# Nanobody variants against a Bosea hydrolase

A tryptophan on a target helix marked one end of the binding site, with an aspartate nearby and a loop of alanines, histidine and proline further along. The target was an alpha/beta-hydrolase family hydrolase from Bosea, and the binder was a 126-residue nanobody. All structures and binding outcomes here came from computational prediction, and none was measured experimentally.

Target sequence: MKLRRISKRTVKPDRWAAFDSLSQPVRQALAHAAHPLDPLKLISAGSVDDALRRIARLDAAARRRVDRSE

Starting nanobody: AVQLQASGGGFVQPGGSLRLSCAASGFTFSVYTMGWFRQAPGKEREFVSAIIESRGYTYYADSVKGRFTISRDNSKNTVYLQMNSLRAEDTATYYCARLRRGRFSGFQEPSEYDVWGQGTQVTVSS

A model of the two together, with the target as the first chain:
Amino acid sequence: MKLRRISKRTVKPDRWAAFDSLSQPVRQALAHAAHPLDPLKLISAGSVDDALRRIARLDAAARRRVDRSE
Amino acid sequence: AVQLQASGGGFVQPGGSLRLSCAASGFTFSVYTMGWFRQAPGKEREFVSAIIESRGYTYYADSVKGRFTISRDNSKNTVYLQMNSLRAEDTATYYCARLRRGRFSGFQEPSEYDVWGQGTQVTVSS
Repeated sequence: MKLRRISKRTVKPDRWAAFDSLSQPVRQALAHAAHPLDPLKLISAGSVDDALRRIARLDAAARRRVDRSE
Repeated sequence: AVQLQASGGGFVQPGGSLRLSCAASGFTFSVYTMGWFRQAPGKEREFVSAIIESRGYTYYADSVKGRFTISRDNSKNTVYLQMNSLRAEDTATYYCARLRRGRFSGFQEPSEYDVWGQGTQVTVSS
């Protein structure tokens, strides 16, 4: 059980592990967001409400970038 | 060739049930999130449901929550949509689709799906 380069995983953040660690209300809100968002940005939220607000901010920011097409 | 083939549509009375199937081929089915969309004449294609890879998380549009159930059988490369308590407004062509890899949101956006089936017609008679 050795030698396997754990660094392969640590070089690429494990977004599925982050997604799986979110509570169901947060996963539900993330799934309904309009744009592709990164679940790693949500694991530091201190509460469900904080995570939901963060999703809304990230989704709005992504929308503004798409609208500018720049 | 990557292919999705939806089937199981038909004519049903209000309150009835149908089960749609979507057979996949040409790709490693188990690592993809799969979705169902529907489109009525003159309307935009709308999200119905999605099921996440082998993890099995499921998501539903509000209009179908509680009435429709998405499921998958990775050994048969097939995703299903069980539709109960059907209503006239459920009348549409139903499409299955494969989500782009690496997506954790955007499941309701057709542009996030890179492979589409031909569709199967569901008609709920008045």

Numbering ran sequentially along each chain, without an antibody scheme. In the starting model, the binder's CDR2 faced target W16, F19, D20 and the helix bearing R27, while CDR3 reached from W16 to the loop spanning A33 to L37. Each variant was built on, and compared with, the parent sequence, meaning the best design up to that point.

## G106→A

G106→A in CDR3 increased predicted affinity. Glycine had made a backbone hydrogen bond with target A33. Alanine bonded to the L30 backbone instead and rested against H35, suggesting that its methyl group filled a small space. This variant became the parent sequence.

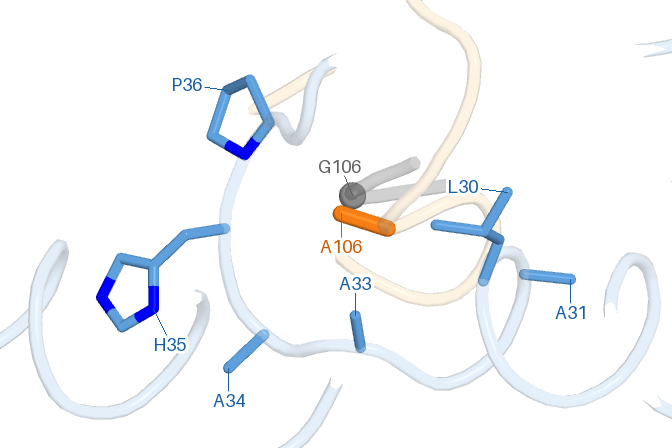
G106→A near target L30, A33 and H35, with the old residue gray, the new one orange and the target blue. Here and below, any dashes link polar atoms that lie close in one sampled model; only those that persist from model to model count as bonds in the text.

## R55→Y/S105→L/A106→T

R55→Y/S105→L/A106→T was predicted to be severely damaging, and the complex could not be modelled reliably. Binder R55 had formed a salt bridge with target D20, and S105 had hydrogen-bonded to the backbone of H35 and L37. Losing the charge or the serine hydroxyl could have mattered, as could crowding at 106.

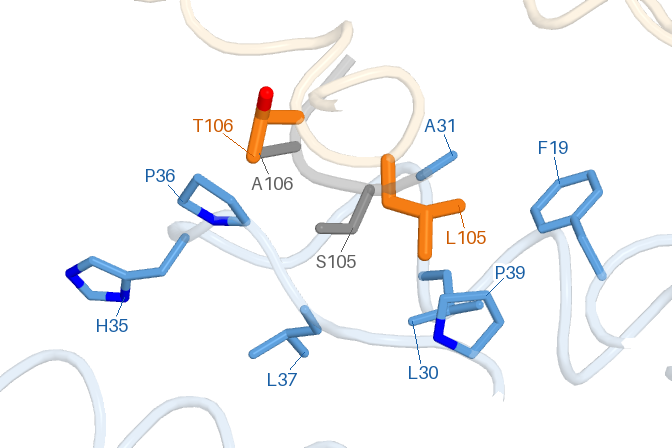
S105→L/A106→T laid onto the parent pose, near target L30, H35 and L37.

## Y59→W/R103→I/F104→W

Predicted affinity fell sharply with Y59→W/R103→I/F104→W. All three positions kept their target partners, and W59 also reached F19 and R27. The contacts did not explain the loss.

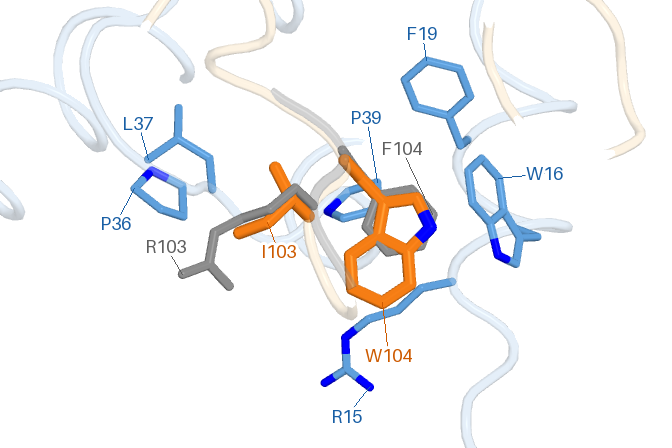
R103→I/F104→W beside target R15, W16, F19 and P36.

## E109→I

The CDR3 swap E109→I was predicted to be advantageous. Both side chains lay against target A34, whose methyl group probably suited a hydrocarbon neighbour better than a carboxylate. I109 was carried forward.

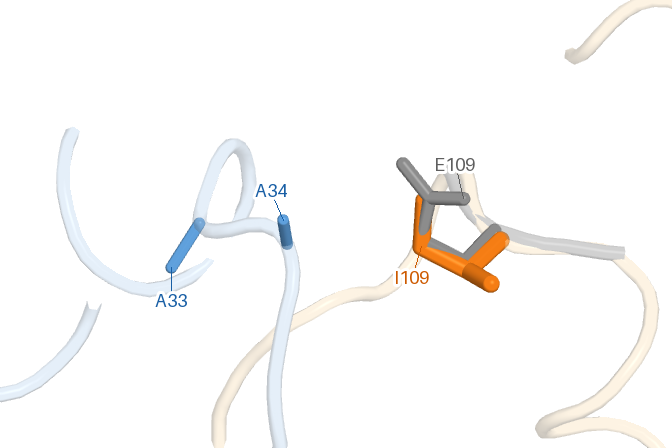
E109→I beside target A33 and A34.

## R55→Y/Y57→R/Y59→R

R55→Y/Y57→R/Y59→R greatly decreased predicted affinity and left the binder's placement uncertain. Binder Y57 had touched target F19 and R27 and hydrogen-bonded to D20, while Y59 had covered Q28 and A31. The new arginines may have been repelled by R27, though the salt bridge from R55 was removed too.

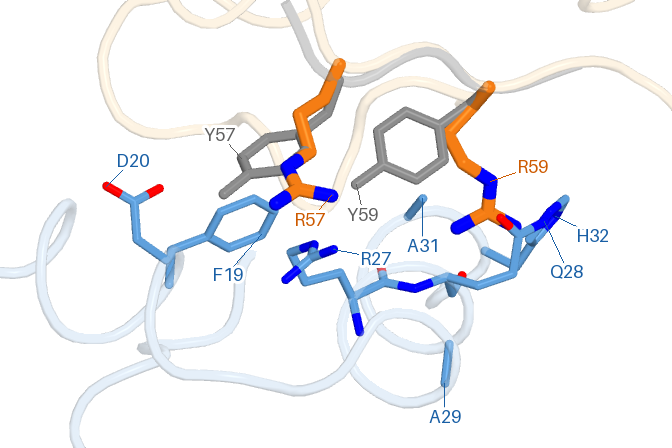
Y57→R/Y59→R overlaid on the parent pose, with target D20, R27 and Q28.

## A106→W

A106→W was predicted to be highly damaging, and no dependable pose emerged. Alanine had sat against target H35, its backbone bonded to L30 and A31. So close an approach probably left no room for an indole ring.

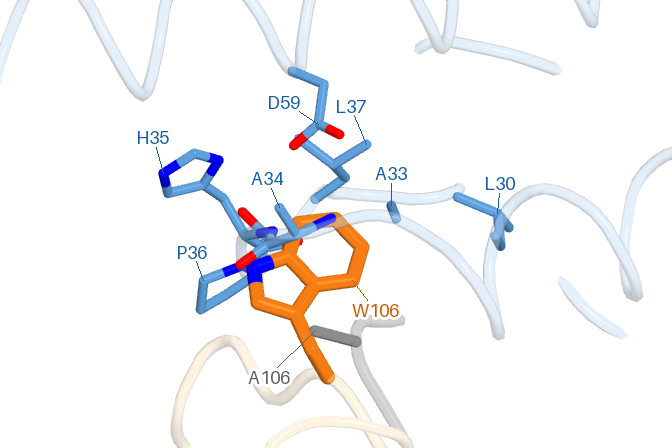
A106→W placed on the parent pose, among target L30, H35 and L37.

## Y57→N/F104→I/S105→A

With Y57→N/F104→I/S105→A, predicted affinity dropped steeply and the binding mode became unclear. Binder F104 had nestled among target R15, W16, F19 and P39. Its ring was removed along with that of Y57 and the S105 hydroxyl, so no single swap could be blamed.

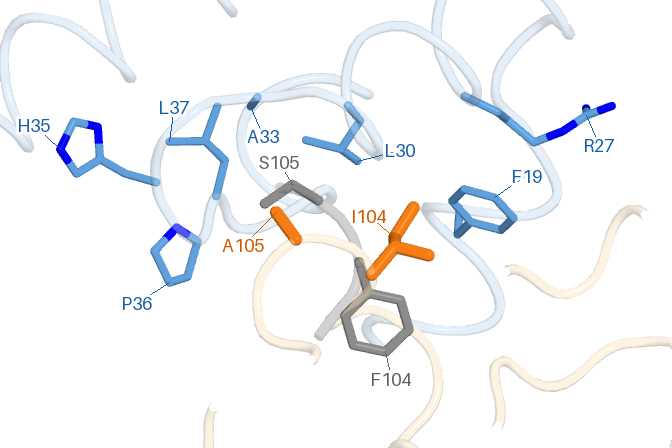
F104→I/S105→A with target F19, L30, H35 and L37.

## R55→I

R55→I alone caused a large decrease in predicted affinity, with no trustworthy pose. Arginine had lain along target W16 and paired with D20. A short, branched hydrocarbon presumably offered neither the reach nor the charge that this acidic spot favored.

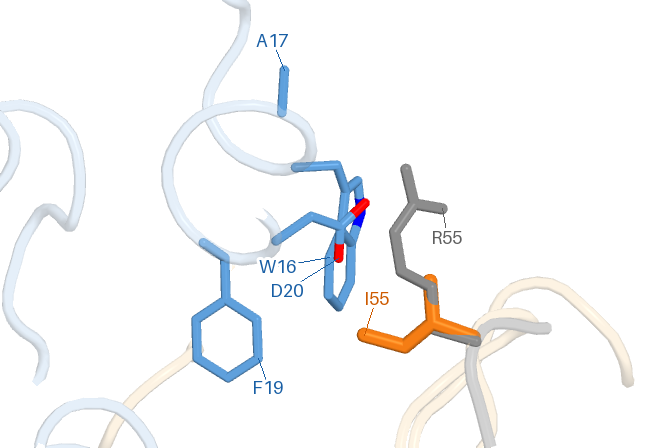
R55→I superimposed on the parent pose, near target W16 and D20.

## I109→N

Predicted affinity decreased with I109→N. Asparagine traded the nonpolar contact with target A34 for a hydrogen bond to its backbone. Such bonds compete with water, and this one apparently did not repay the lost packing.

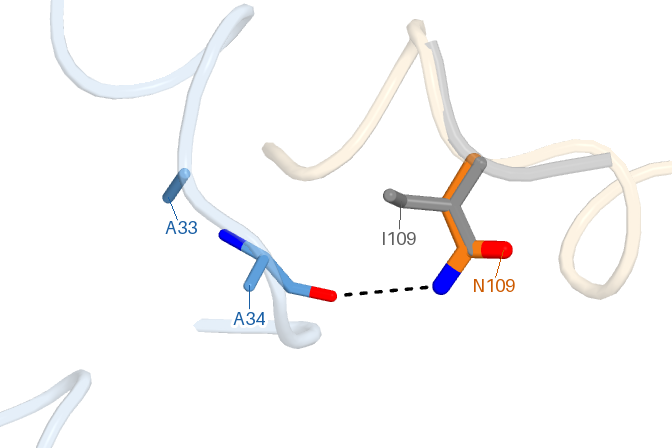
I109→N next to target A33 and A34.

## F104→Y/A106→G/Q108→R

F104→Y/A106→G/Q108→R was predicted to be very damaging, and its pose was unreliable. It undid the favorable alanine, added a hydroxyl to the ring beside target W16, and replaced a glutamine that had bonded to the H32 backbone. Their separate costs were unresolved.

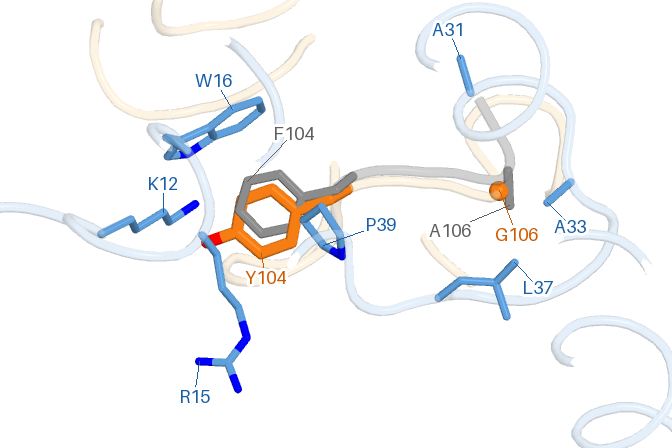
F104→Y/A106→G with target R15, W16, A31 and P39.

## R55→W/S105→E/F107→T

A steep decrease in predicted affinity followed R55→W/S105→E/F107→T, with no settled binding mode. The swaps removed the charge facing target D20, put a carboxylate where serine had fitted against L30 and L37, and took away the ring covering A31. Any of these could have contributed.

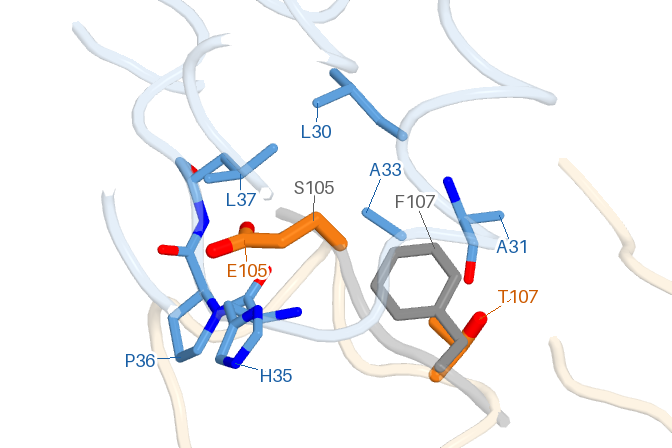
S105→E/F107→T laid onto the parent pose, beside target L30, A31 and L37.

## R55→N

R55→N was predicted to be strongly damaging, and the nanobody could not be placed with confidence. Neutral asparagine could not reproduce the salt bridge to target D20. Together with the isoleucine result, this suggested a need for length, positive charge or both.

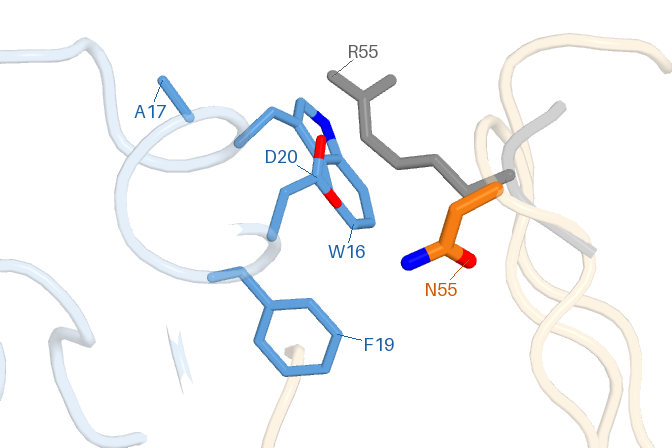
R55→N overlaid on the parent pose, near target W16 and D20.

## Q108→M

Q108→M was predicted to be tolerated, with essentially no change. Methionine stayed against target H32 but lost the hydrogen bond to its backbone, which therefore seemed dispensable. Elsewhere, binder S54 met W16 and took over the hydrogen bond to D20 from Y57, while Y57 and F104 lost contact with F19. The parent sequence kept Q108.

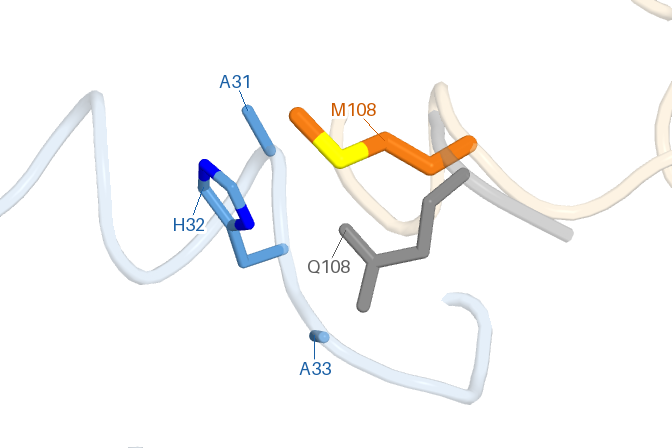
Q108→M beside target A31, H32 and A33.

## V31→R/I52→T/R55→K

Predicted affinity increased with V31→R/I52→T/R55→K. Binder position 31, in CDR1, made no lasting target contact before or after, and T52 touched target W16 as isoleucine had. K55 kept a long, positive side chain against D20, though without arginine's salt bridge or W16 contact.

Binder S54, Y57 and F104 changed partners just as in the neutral Q108→M variant, so that rearrangement alone did not explain the gain. No swap could be credited individually, and all three entered the parent sequence.

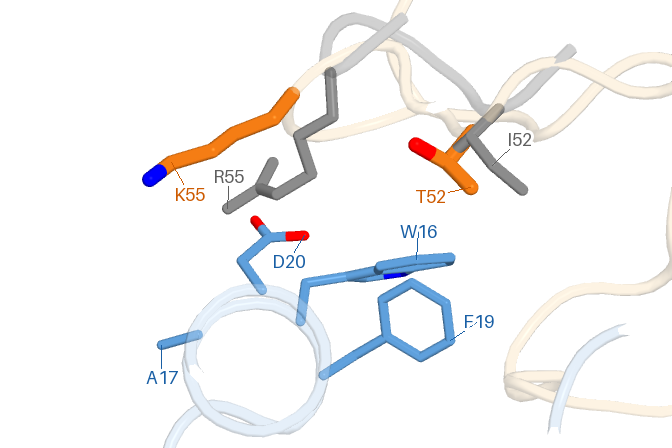
I52→T/R55→K with target W16, F19 and D20.

## E112→I

E112→I in CDR3 sharply decreased predicted affinity. Glutamate had leaned on target P36, whereas isoleucine found no stable partner. Binder I109 also lost A34, and Y59 shifted from R27 to F19, hinting that E112 helped position more of the interface than its own contact.

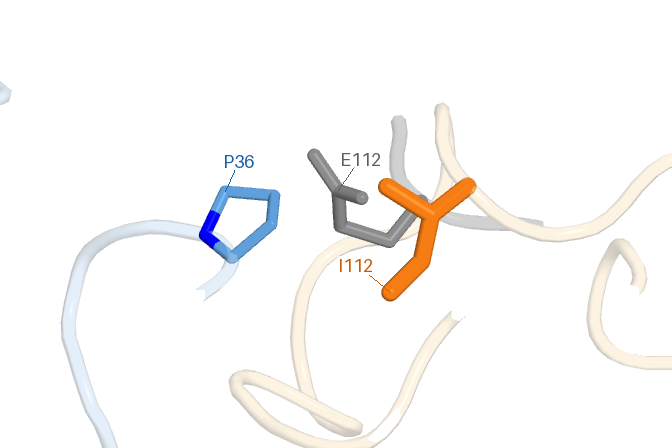
E112→I near target P36.

## Y57→Q/S105→F/A106→M

Y57→Q/S105→F/A106→M was predicted to be severely damaging and gave no convincing complex. Binder S105 and A106 had fitted closely against target L30 and H35, where larger groups probably clashed. Removing the Y57 ring from D20 and R27 may have added to the cost.

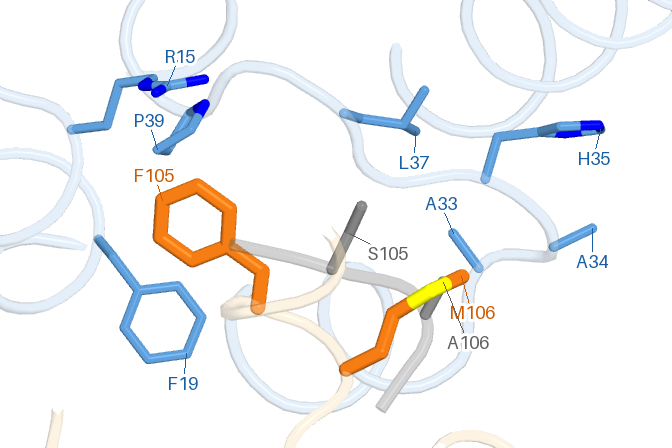
S105→F/A106→M with target F19, H35 and L37.

## R103→Y

R103→Y in CDR3 lowered predicted affinity greatly. Tyrosine touched target P36 as arginine had, and the only contact lost was between binder Y59 and target R27. These small differences left the size of the drop unexplained.

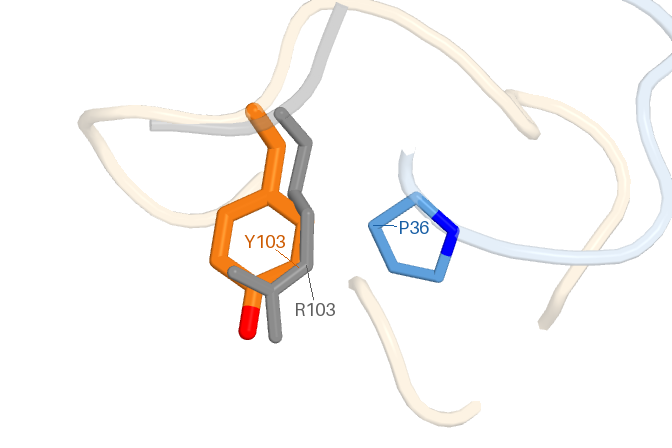
R103→Y beside target P36.

## The resulting design and the target's preferences

The best design carried V31→R/I52→T/R55→K/G106→A/E109→I. Its predicted affinity was far higher than that of the start, and its interface was modelled with confidence.

Final nanobody: AVQLQASGGGFVQPGGSLRLSCAASGFTFSRYTMGWFRQAPGKEREFVSAITESKGYTYYADSVKGRFTISRDNSKNTVYLQMNSLRAEDTATYYCARLRRGRFSAFQIPSEYDVWGQGTQVTVSS

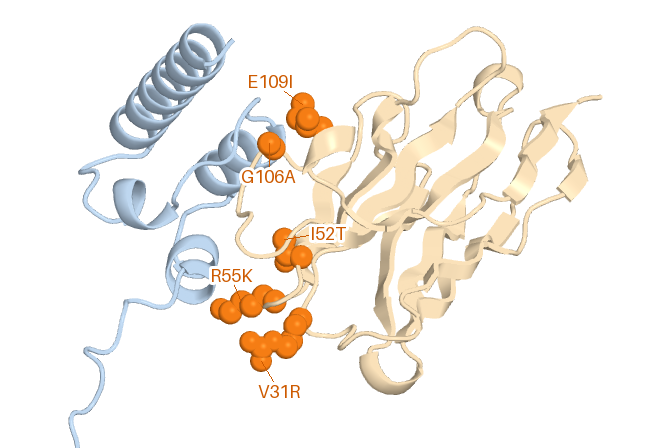
The final complex, with the target pale blue, the binder pale orange and the side chains changed from the start as orange spheres.

In CDR2, the predictions favored a long, positive side chain at 55, lysine or arginine, facing target D20. Binder T52, E53 and S54 gathered around W16, while Y57 and Y59 lay along the R27 helix.

In CDR3, they favored small residues against the target loop: alanine at 106 and, on evidence from combined swaps only, a hydrogen-bonding serine at 105. The flanking F104 and F107 supplied aromatic contacts, though neither was varied alone. Nonpolar isoleucine at 109 suited target A34, binder R103 and E112 were best retained beside P36, and position 108 accepted glutamine or methionine.

The predictions argued against bulk at 106, shorter neutral residues at 55, polar residues at 109, and exchanging the charges at 103 or 112 for hydrophobic groups.